Designing a minibinder against a DUF469 family protein

A tryptophan marks the site, sitting on a target strand just after a run of glycines. The target is a DUF469 family protein from Betaproteobacteria, possibly a single domain of it, and the binder has 64 residues. All the structures here are models, so read every effect on binding as a prediction rather than a measurement.

Target sequence: MIQPPSQRQLARWNRRQRKKHHAGEFQELGFAFRLGLAQPLDQAQLDAFMDAAIDMFEAHGLEVGGGWASQSASGFVSAAKGSVTEAQRAAVLAWLQAWPGVAQVRVGELQDAWYGEFDDWDEDRAG

Starting binder: MELVIKDVRRRGNLVLVEARVDGEREVFIFDIEKGLENRRRANNPHQIMFWERLRDAVLRVLAQ

Predicted structure:
């Protein structure tokens, strides 16, 4: 687990150190998402959905990660450069909600992509 | 838990890993330039081991 810098460390870092550690003005914000589909997708349908989603993220200057299965997906959205904005978060939510067959979408609040706590609200992969 | 990697492909800066997770198809997406750090921290050993296996599979593809 990556530890955030202390307030004292942050105060001592120069611009290059802040950039290297994604801190201060170089903080990168993103958000988690989770969705479910009303019916499972077959392989071709899931591939089409993923490709359309990646195209949408790229058009907004965003990047996506996570797991995409026949009836659900979850992951984290970050910006290709800098931080995700609230406008981008809202656009992603709207796009996902509008996709035919999506039954539920949840997006998290913007949080630090490097030092944020991601684990407890998305506990869906217990093996 | 059984993880079987079926395919690893790139799309721009993303790596897409097609897998079977206990027989069910799932595609995992990672940003290749931001590394293979798992941004979804797992709270149990099965999730940790799963993400490490995925990371290792992706690294092998990248070494080619």
């Amino acid at each position: 687990m990556i530890q955030p810098p202390s307030q004292r460390q942050l105060a001592r870092w120069n611009r290059r150190q802040r950039k290297k550690h994604h801190a201060g003005e170089f903080q990168e914000l993103g958000f988690a998402f989770r969705l479910g589909l009303a019916q499972p997708l077959d392989q071709a349908q899931l591939d089409a959905f993923m490709d359309a989603a990646i195209d949408m993220f790229e058009a907004h200057g965003l990047e996506v990660g996570g797991g995409w299965a026949s009836q659900s997906a979850s992951g984290f959205v970050s910006a290709a450069k800098g931080s995700v904005t609230e406008a981008q978060r809202a656009a992603v939510l709207a796009w996902l909600q509008a996709w035919p067959g999506v039954a539920q979408v949840r997006v998290g609040e913007l949080q630090d992509a490097w030092y944020g706590e991601f684990d407890d609200w998305d506990e869906d992969r217990a093996g | 838990m059984e993880l079987v990697i079926k395919d690893v492909r790139r799309r721009g800066n993303l790596v897409l890993v097609e897998a079977r997770v206990d027989g069910e198809r799932e595609v995992f997406i990672f940003d290749i330039e931001k590394g293979l750090e798992n941004r979804r921290r797992a709270n149990n050993p099965h999730q940790i081991m799963f993400w490490e296996r995925l990371r290792d599979a992706v690294l092998r593809v990248l070494a080619q």

The binder's third strand pairs with the target's strand, V27 making a backbone hydrogen bond to that tryptophan, W68, and I29 to target G66. Alongside runs a target helix bearing D47, M50, D51, I54 and D55. Every mutation is in the binder, and each candidate is built from the best design so far and compared with it.

1. What does R25H do in the third strand? Predicted affinity falls. The arginine lies against target Q43 and forms a salt bridge with target D47, whereas histidine only grazes Q43 and its neighbors. Shorter and mostly uncharged, it probably cannot serve as a partner for the aspartate. A new hydrogen bond from binder E18 to target Q43 does not make up the loss, and R25 stays.

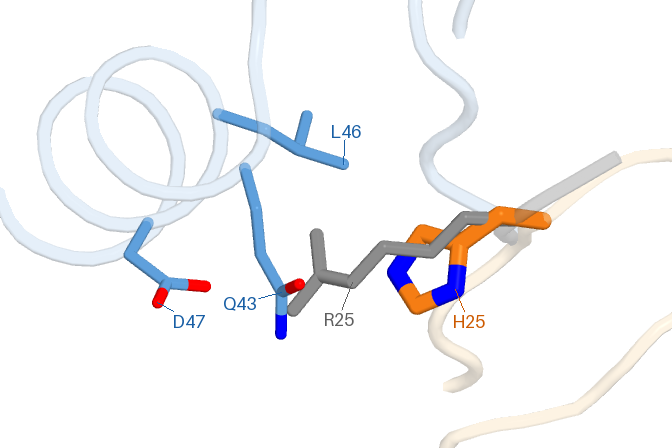
R25H near target Q43, L46 and D47, with the old side chain gray, the new one orange and target residues blue. Each close-up shows one of several predicted models, with close polar atoms joined by dashes; the description keeps to bonds found in a majority of the models.

2. How does I29V, further along that strand, fare? Predicted affinity is about the same. Valine, one carbon smaller, loses touch with target W68 but keeps the contact with target I54 and the backbone hydrogen bond to target G66. Those may be enough here. With nothing gained, I29 is retained.

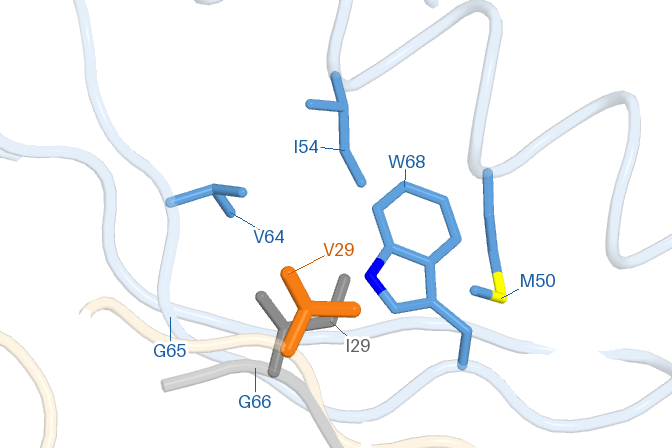
I29V with target M50, I54, G66 and W68.

3. What follows from the loop charge reversal K34E? Predicted affinity hardly moves. Lysine forms salt bridges with target E28 and E63, while glutamate only brushes target W114. The bridges may be worth little because water competes for exposed charges. The mutation is not kept.

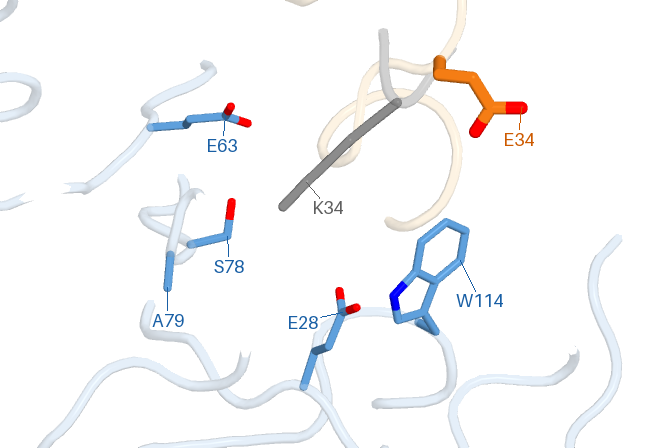
K34E with target E28, E63 and W114.

4. Does E37Y, in the same loop, make a difference? Predicted affinity stays level. Glutamate only skims target I2 and W114, and tyrosine finds no lasting contact, so the ring seems to have no surface to rest on. E37 remains.

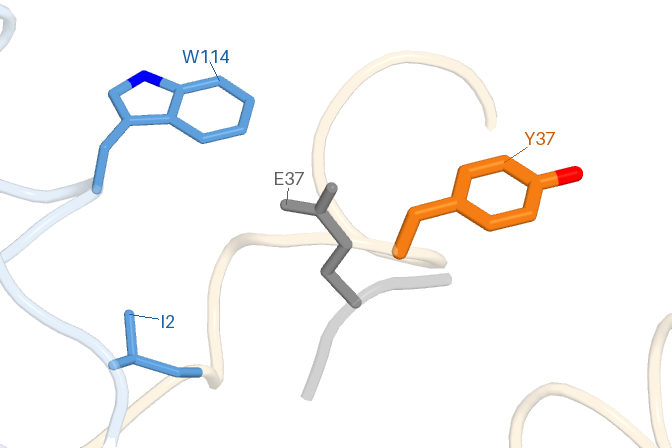
E37Y with target I2 and W114.

5. What happens with R39A, also in this loop? The candidate is predicted to bind more weakly. Arginine has only glancing contact with target W114 and F118, and alanine with target F76. The binder shifts on the target, and binder E26 loses its salt bridge to target R125. The arginine's own contacts explain little, though it may help set the loop's shape. R39 stays.

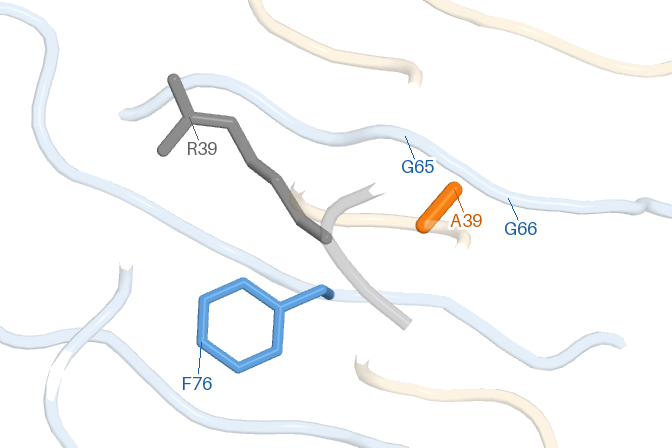
R39A with target G65, G66 and F76, the old binder laid onto the new pose.

6. And Q47E, in the binder's helix? There is no clear change in predicted affinity. Glutamine just reaches target R125 and A126, and glutamate makes no consistent contact. The binder again moves and loses the bridge from its E26 to target R125, which suggests that this bridge is dispensable. The mutation is set aside.

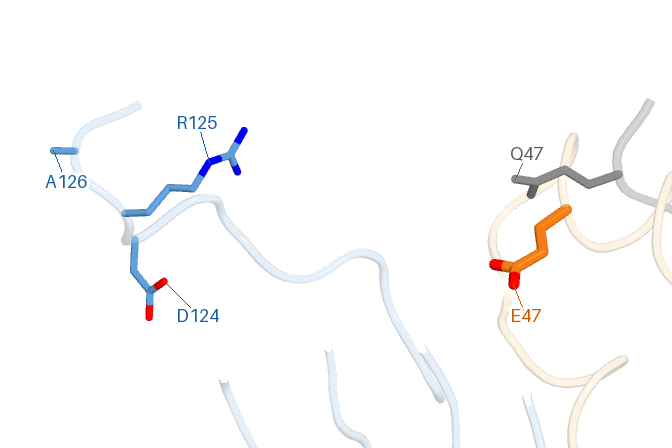
Q47E with target D124, R125 and A126.

7. What comes of M1G, at the binder's N terminus? Predicted affinity rises. Methionine only grazes R125 and G127 in the target's tail, and glycine has no stable contact. The new contacts are elsewhere: binder K34 settles against target W114, and binder N38 hydrogen-bonds to the backbone of target A113. Any benefit is probably indirect, and the contacts do not show how it arises. M1G is carried forward.

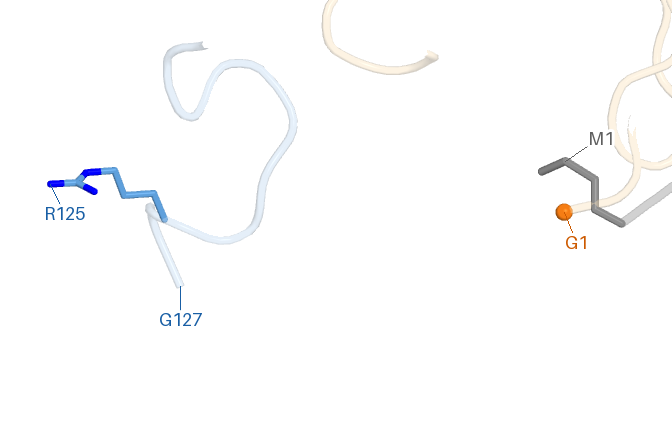
M1G with target R125 and G127.

8. How do V27I in the third strand and N44L in the loop fare together? Predicted affinity holds steady. Like valine, isoleucine touches target M50 and keeps the backbone hydrogen bond to target W68. Leucine gives up asparagine's hydrogen bonds to target S74, while binder L16 and I29 gain contact with target M50. Gains and losses may cancel, but the pair cannot tell us. Neither mutation is kept.

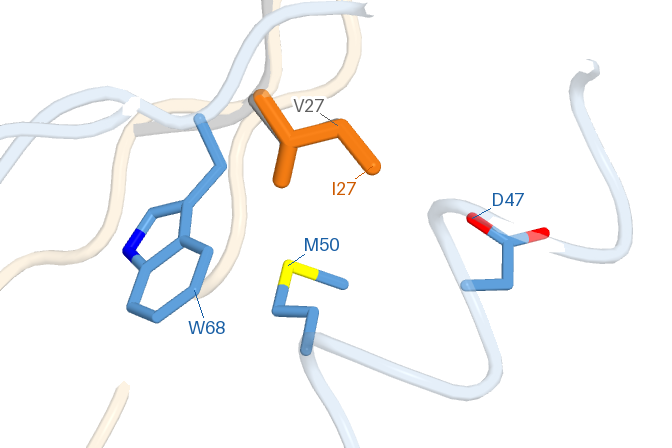
V27I with target D47, M50 and W68.

9. What is the effect of R55M, in the helix? Predicted affinity decreases. Neither side chain has a lasting contact with the target, so direct contacts offer no explanation. The loop does rearrange, with binder N38 losing its hydrogen bond to the backbone of target A113, and the arginine may support the binder's own structure. R55 is retained.

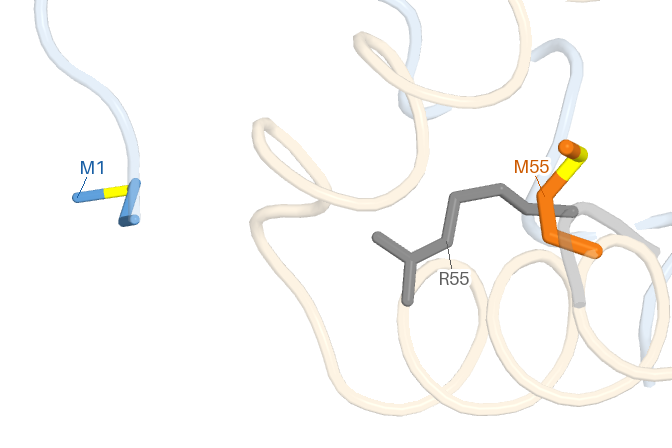
R55M with target M1.

10. What does R25V do in the third strand? Predicted affinity falls sharply. Valine loses the salt bridge to target D47 and only skims target Q43, A69 and S70. The binder shifts, and its K34 and N38 lose their contacts with target W114 and A113. Together with the histidine result, this suggests that position 25 needs both reach and positive charge. R25 stays.

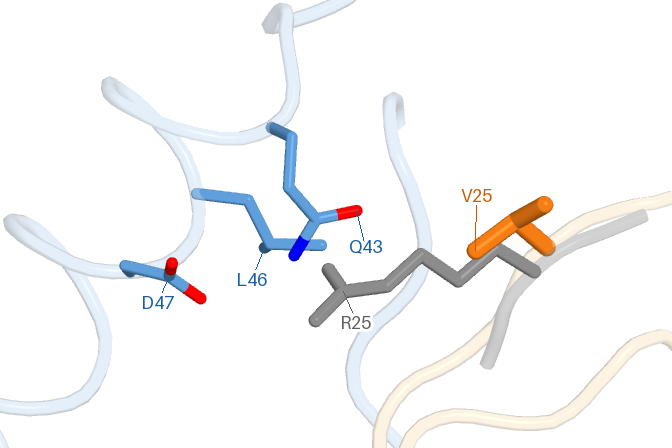
R25V with target Q43, L46 and D47.

11. What about R41F in the loop combined with I48E in the helix? This candidate is predicted to bind more tightly. Arginine at 41 forms a salt bridge with target E28 and touches target W114. Phenylalanine gives up the bridge but nestles among target F76, S78, A113 and W114, a largely nonpolar patch that should suit an aromatic ring. Position 48 contacts target F118 before and after. The ring is the more plausible cause, although the mutations arrive together. Both are carried forward.

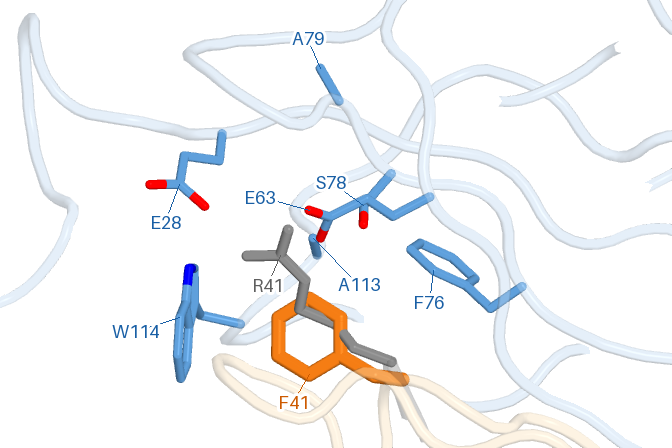
R41F with target E28, F76, S78, A113 and W114.

12. What happens when E48I restores the isoleucine and V61F changes the helix's far end? Predicted affinity is essentially unchanged. Either residue at 48 rests against target F118, and neither residue at 61 stays in touch with the target. This hints that F41 supplies the previous gain, though V61F keeps the comparison from being clean. The best design so far keeps E48 and V61.

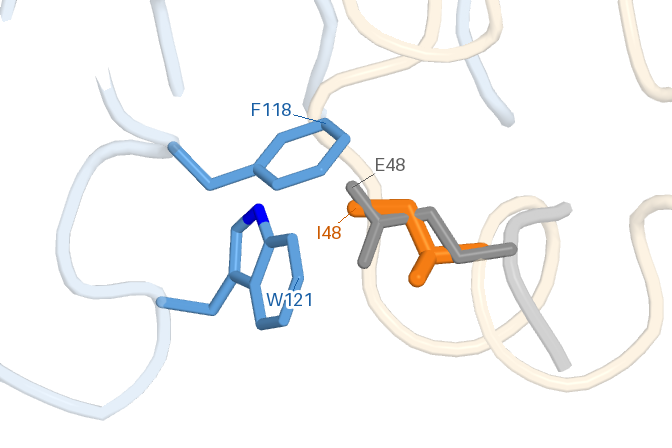
E48I with target F118 and W121.

13. How does D31Q, at the end of the third strand, fare? Predicted affinity increases. Aspartate puts a negative charge close to that of target E63. Glutamine is neutral, longer and able to donate hydrogen bonds, which it forms with target E63 and S78. Replacing a repulsion with these bonds is the likely reason for the gain. D31Q joins the best design so far.

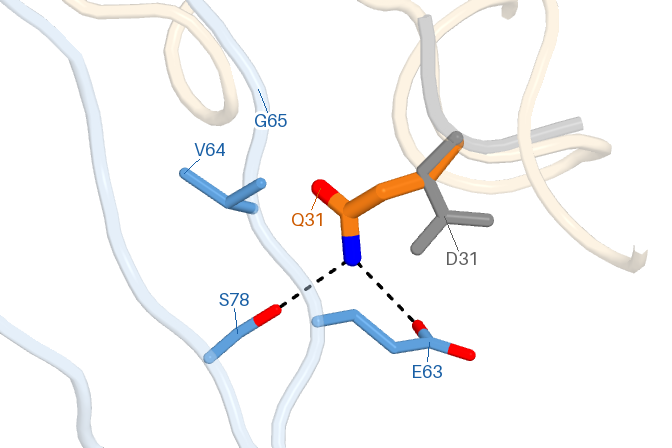
D31Q with target E63, V64, G65 and S78.

14. Does E26M, in the same strand, matter? Predicted affinity barely changes. Glutamate lies against target A69, and methionine extends that contact to target G67. The extra nonpolar contact seems too shallow to count for much, and E26 remains.

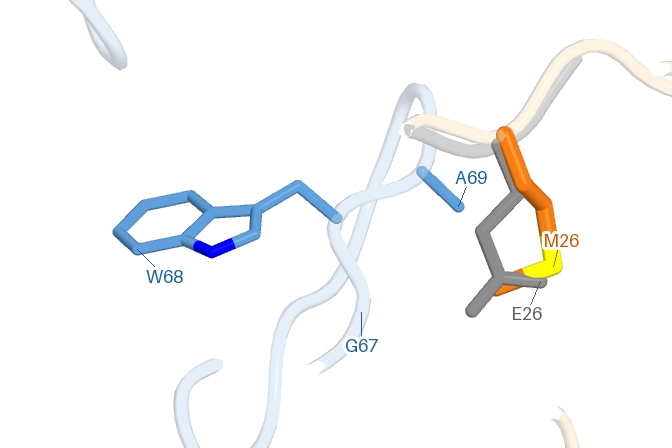
E26M with target G67, W68 and A69.

15. What do the loop mutations R40D and N44Y do together? Predicted affinity falls. Arginine stretches across target F76, Q111, G116 and E117, hydrogen-bonding to Q111 and to the backbone of G116 and E117. Aspartate reaches only target F118, and brings negative charge to an acidic loop. Tyrosine loses asparagine's hydrogen bonds to target S74, and binder I29 loses contact with target M50, I54 and V64. The earlier tolerance of N44L casts suspicion on R40D, but tyrosine is bulkier and could share the blame. Both are dropped.

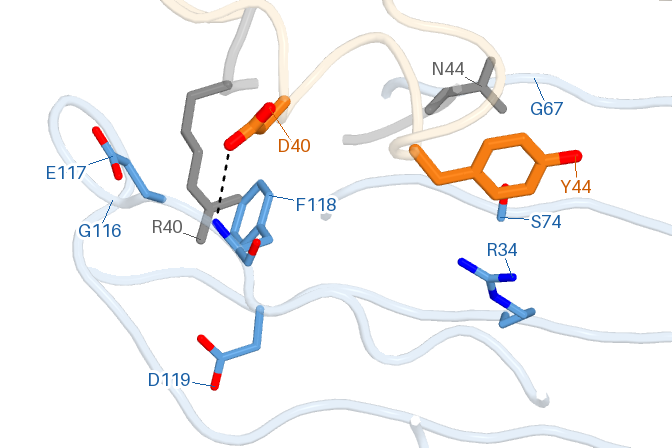
R40D and N44Y with target S74, G116, E117, F118 and D119.

16. What is the result of N38I, in the same loop? The candidate is predicted to bind more weakly. Asparagine rests on target W114 and hydrogen-bonds to its backbone, a bond that isoleucine's side chain cannot make. Isoleucine holds no contact, and binder K34 also parts from target E28 and W114. The small polar residue appears to help seat the loop, and N38 stays.

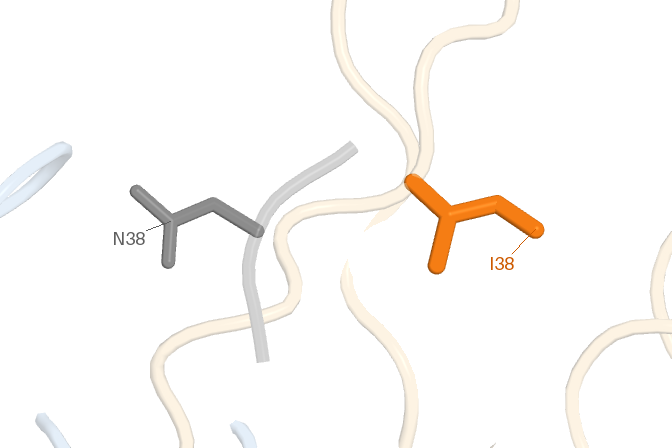
N38I, with the old binder laid onto the new pose and no target residue close enough to be drawn.

17. How does V27I behave on its own? Predicted affinity is much as before. Both residues touch target M50 and make the backbone hydrogen bond to target W68. The site seems to accept either branched side chain without rewarding the extra carbon. V27 is retained.

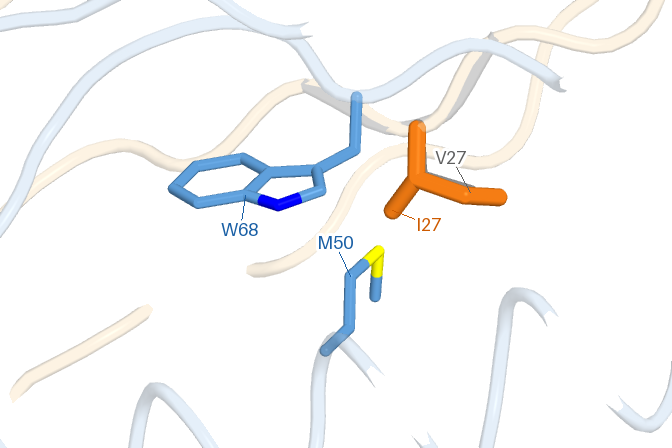
V27I with target M50 and W68.

18. What does F28N, next along the strand, do? Predicted affinity decreases. Phenylalanine lies over target G67, where the lack of a side chain leaves room for a flat ring. Asparagine only brushes target G66 and G67, and binder I29, R40 and N43 lose contact with target M50, E117 and D119, respectively. The ring may both cover the glycine and steady the binder around it. F28 stays.

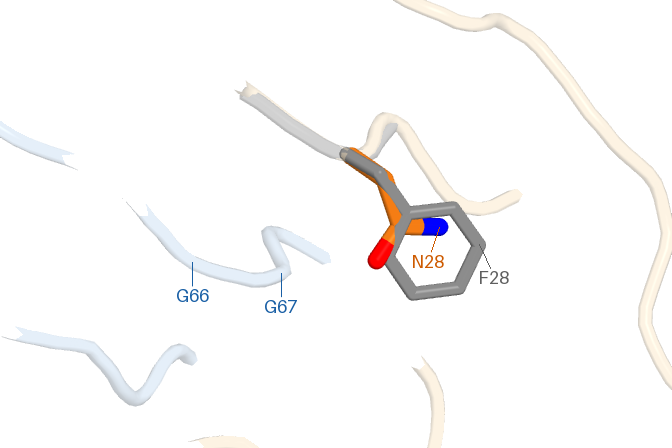
F28N with target G66 and G67.

19. What comes of N13Q, in the loop between the first two strands? Predicted affinity stays about the same. Asparagine hydrogen-bonds to target E63, while the longer glutamine makes no persistent contact. That bond apparently contributes little, perhaps because it is exposed to water. The mutation is not adopted.

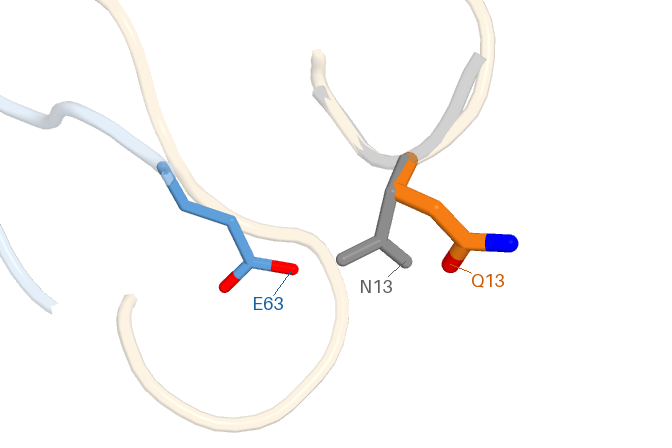
N13Q with target E63.

The best design overall is candidate 13, carrying M1G, D31Q, R41F and I48E. It is predicted to bind far more tightly than the starting binder, and its interface is modeled with confidence.

Final binder: GELVIKDVRRRGNLVLVEARVDGEREVFIFQIEKGLENRRFANNPHQEMFWERLRDAVLRVLAQ

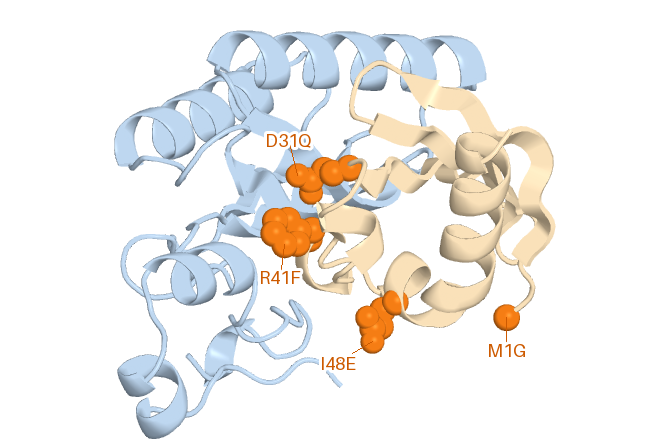
The whole final complex, with the target pale blue, the binder pale orange and the side chains that differ from the start as orange spheres.

What does this target want from a binder? The predictions favor a strand paired with target G66 and W68, with branched nonpolar residues at binder positions 27 and 29 facing target M50 and I54. Valine or isoleucine serves at either. They also favor an aromatic ring at 28 over target G67, arginine at 25 reaching target D47, and a neutral hydrogen-bonding residue such as glutamine at 31, beside target E63 and S78. Binder R11 forms salt bridges with target D51 and D55, and binder L14 and L16 touch target I54, but no candidate tests these positions.

In the binder's long loop, the predictions favor asparagine at 38 for the backbone of target W114. With less certainty, since these were changed in pairs, they favor phenylalanine at 41 against target A113 and W114, and arginine at 40 along target Q111, G116 and E117. Glycine at 1 and arginines at 39 and 55 are also preferred, for reasons the contacts leave unclear.

The predictions argue against a short or uncharged residue at 25, a small polar one at 28, an acid at 31, a nonpolar one at 38, and aspartate at 40 combined with tyrosine at 44. The substitutions tried at binder positions 13, 26, 34, 37 and 47 leave predicted affinity about where it was.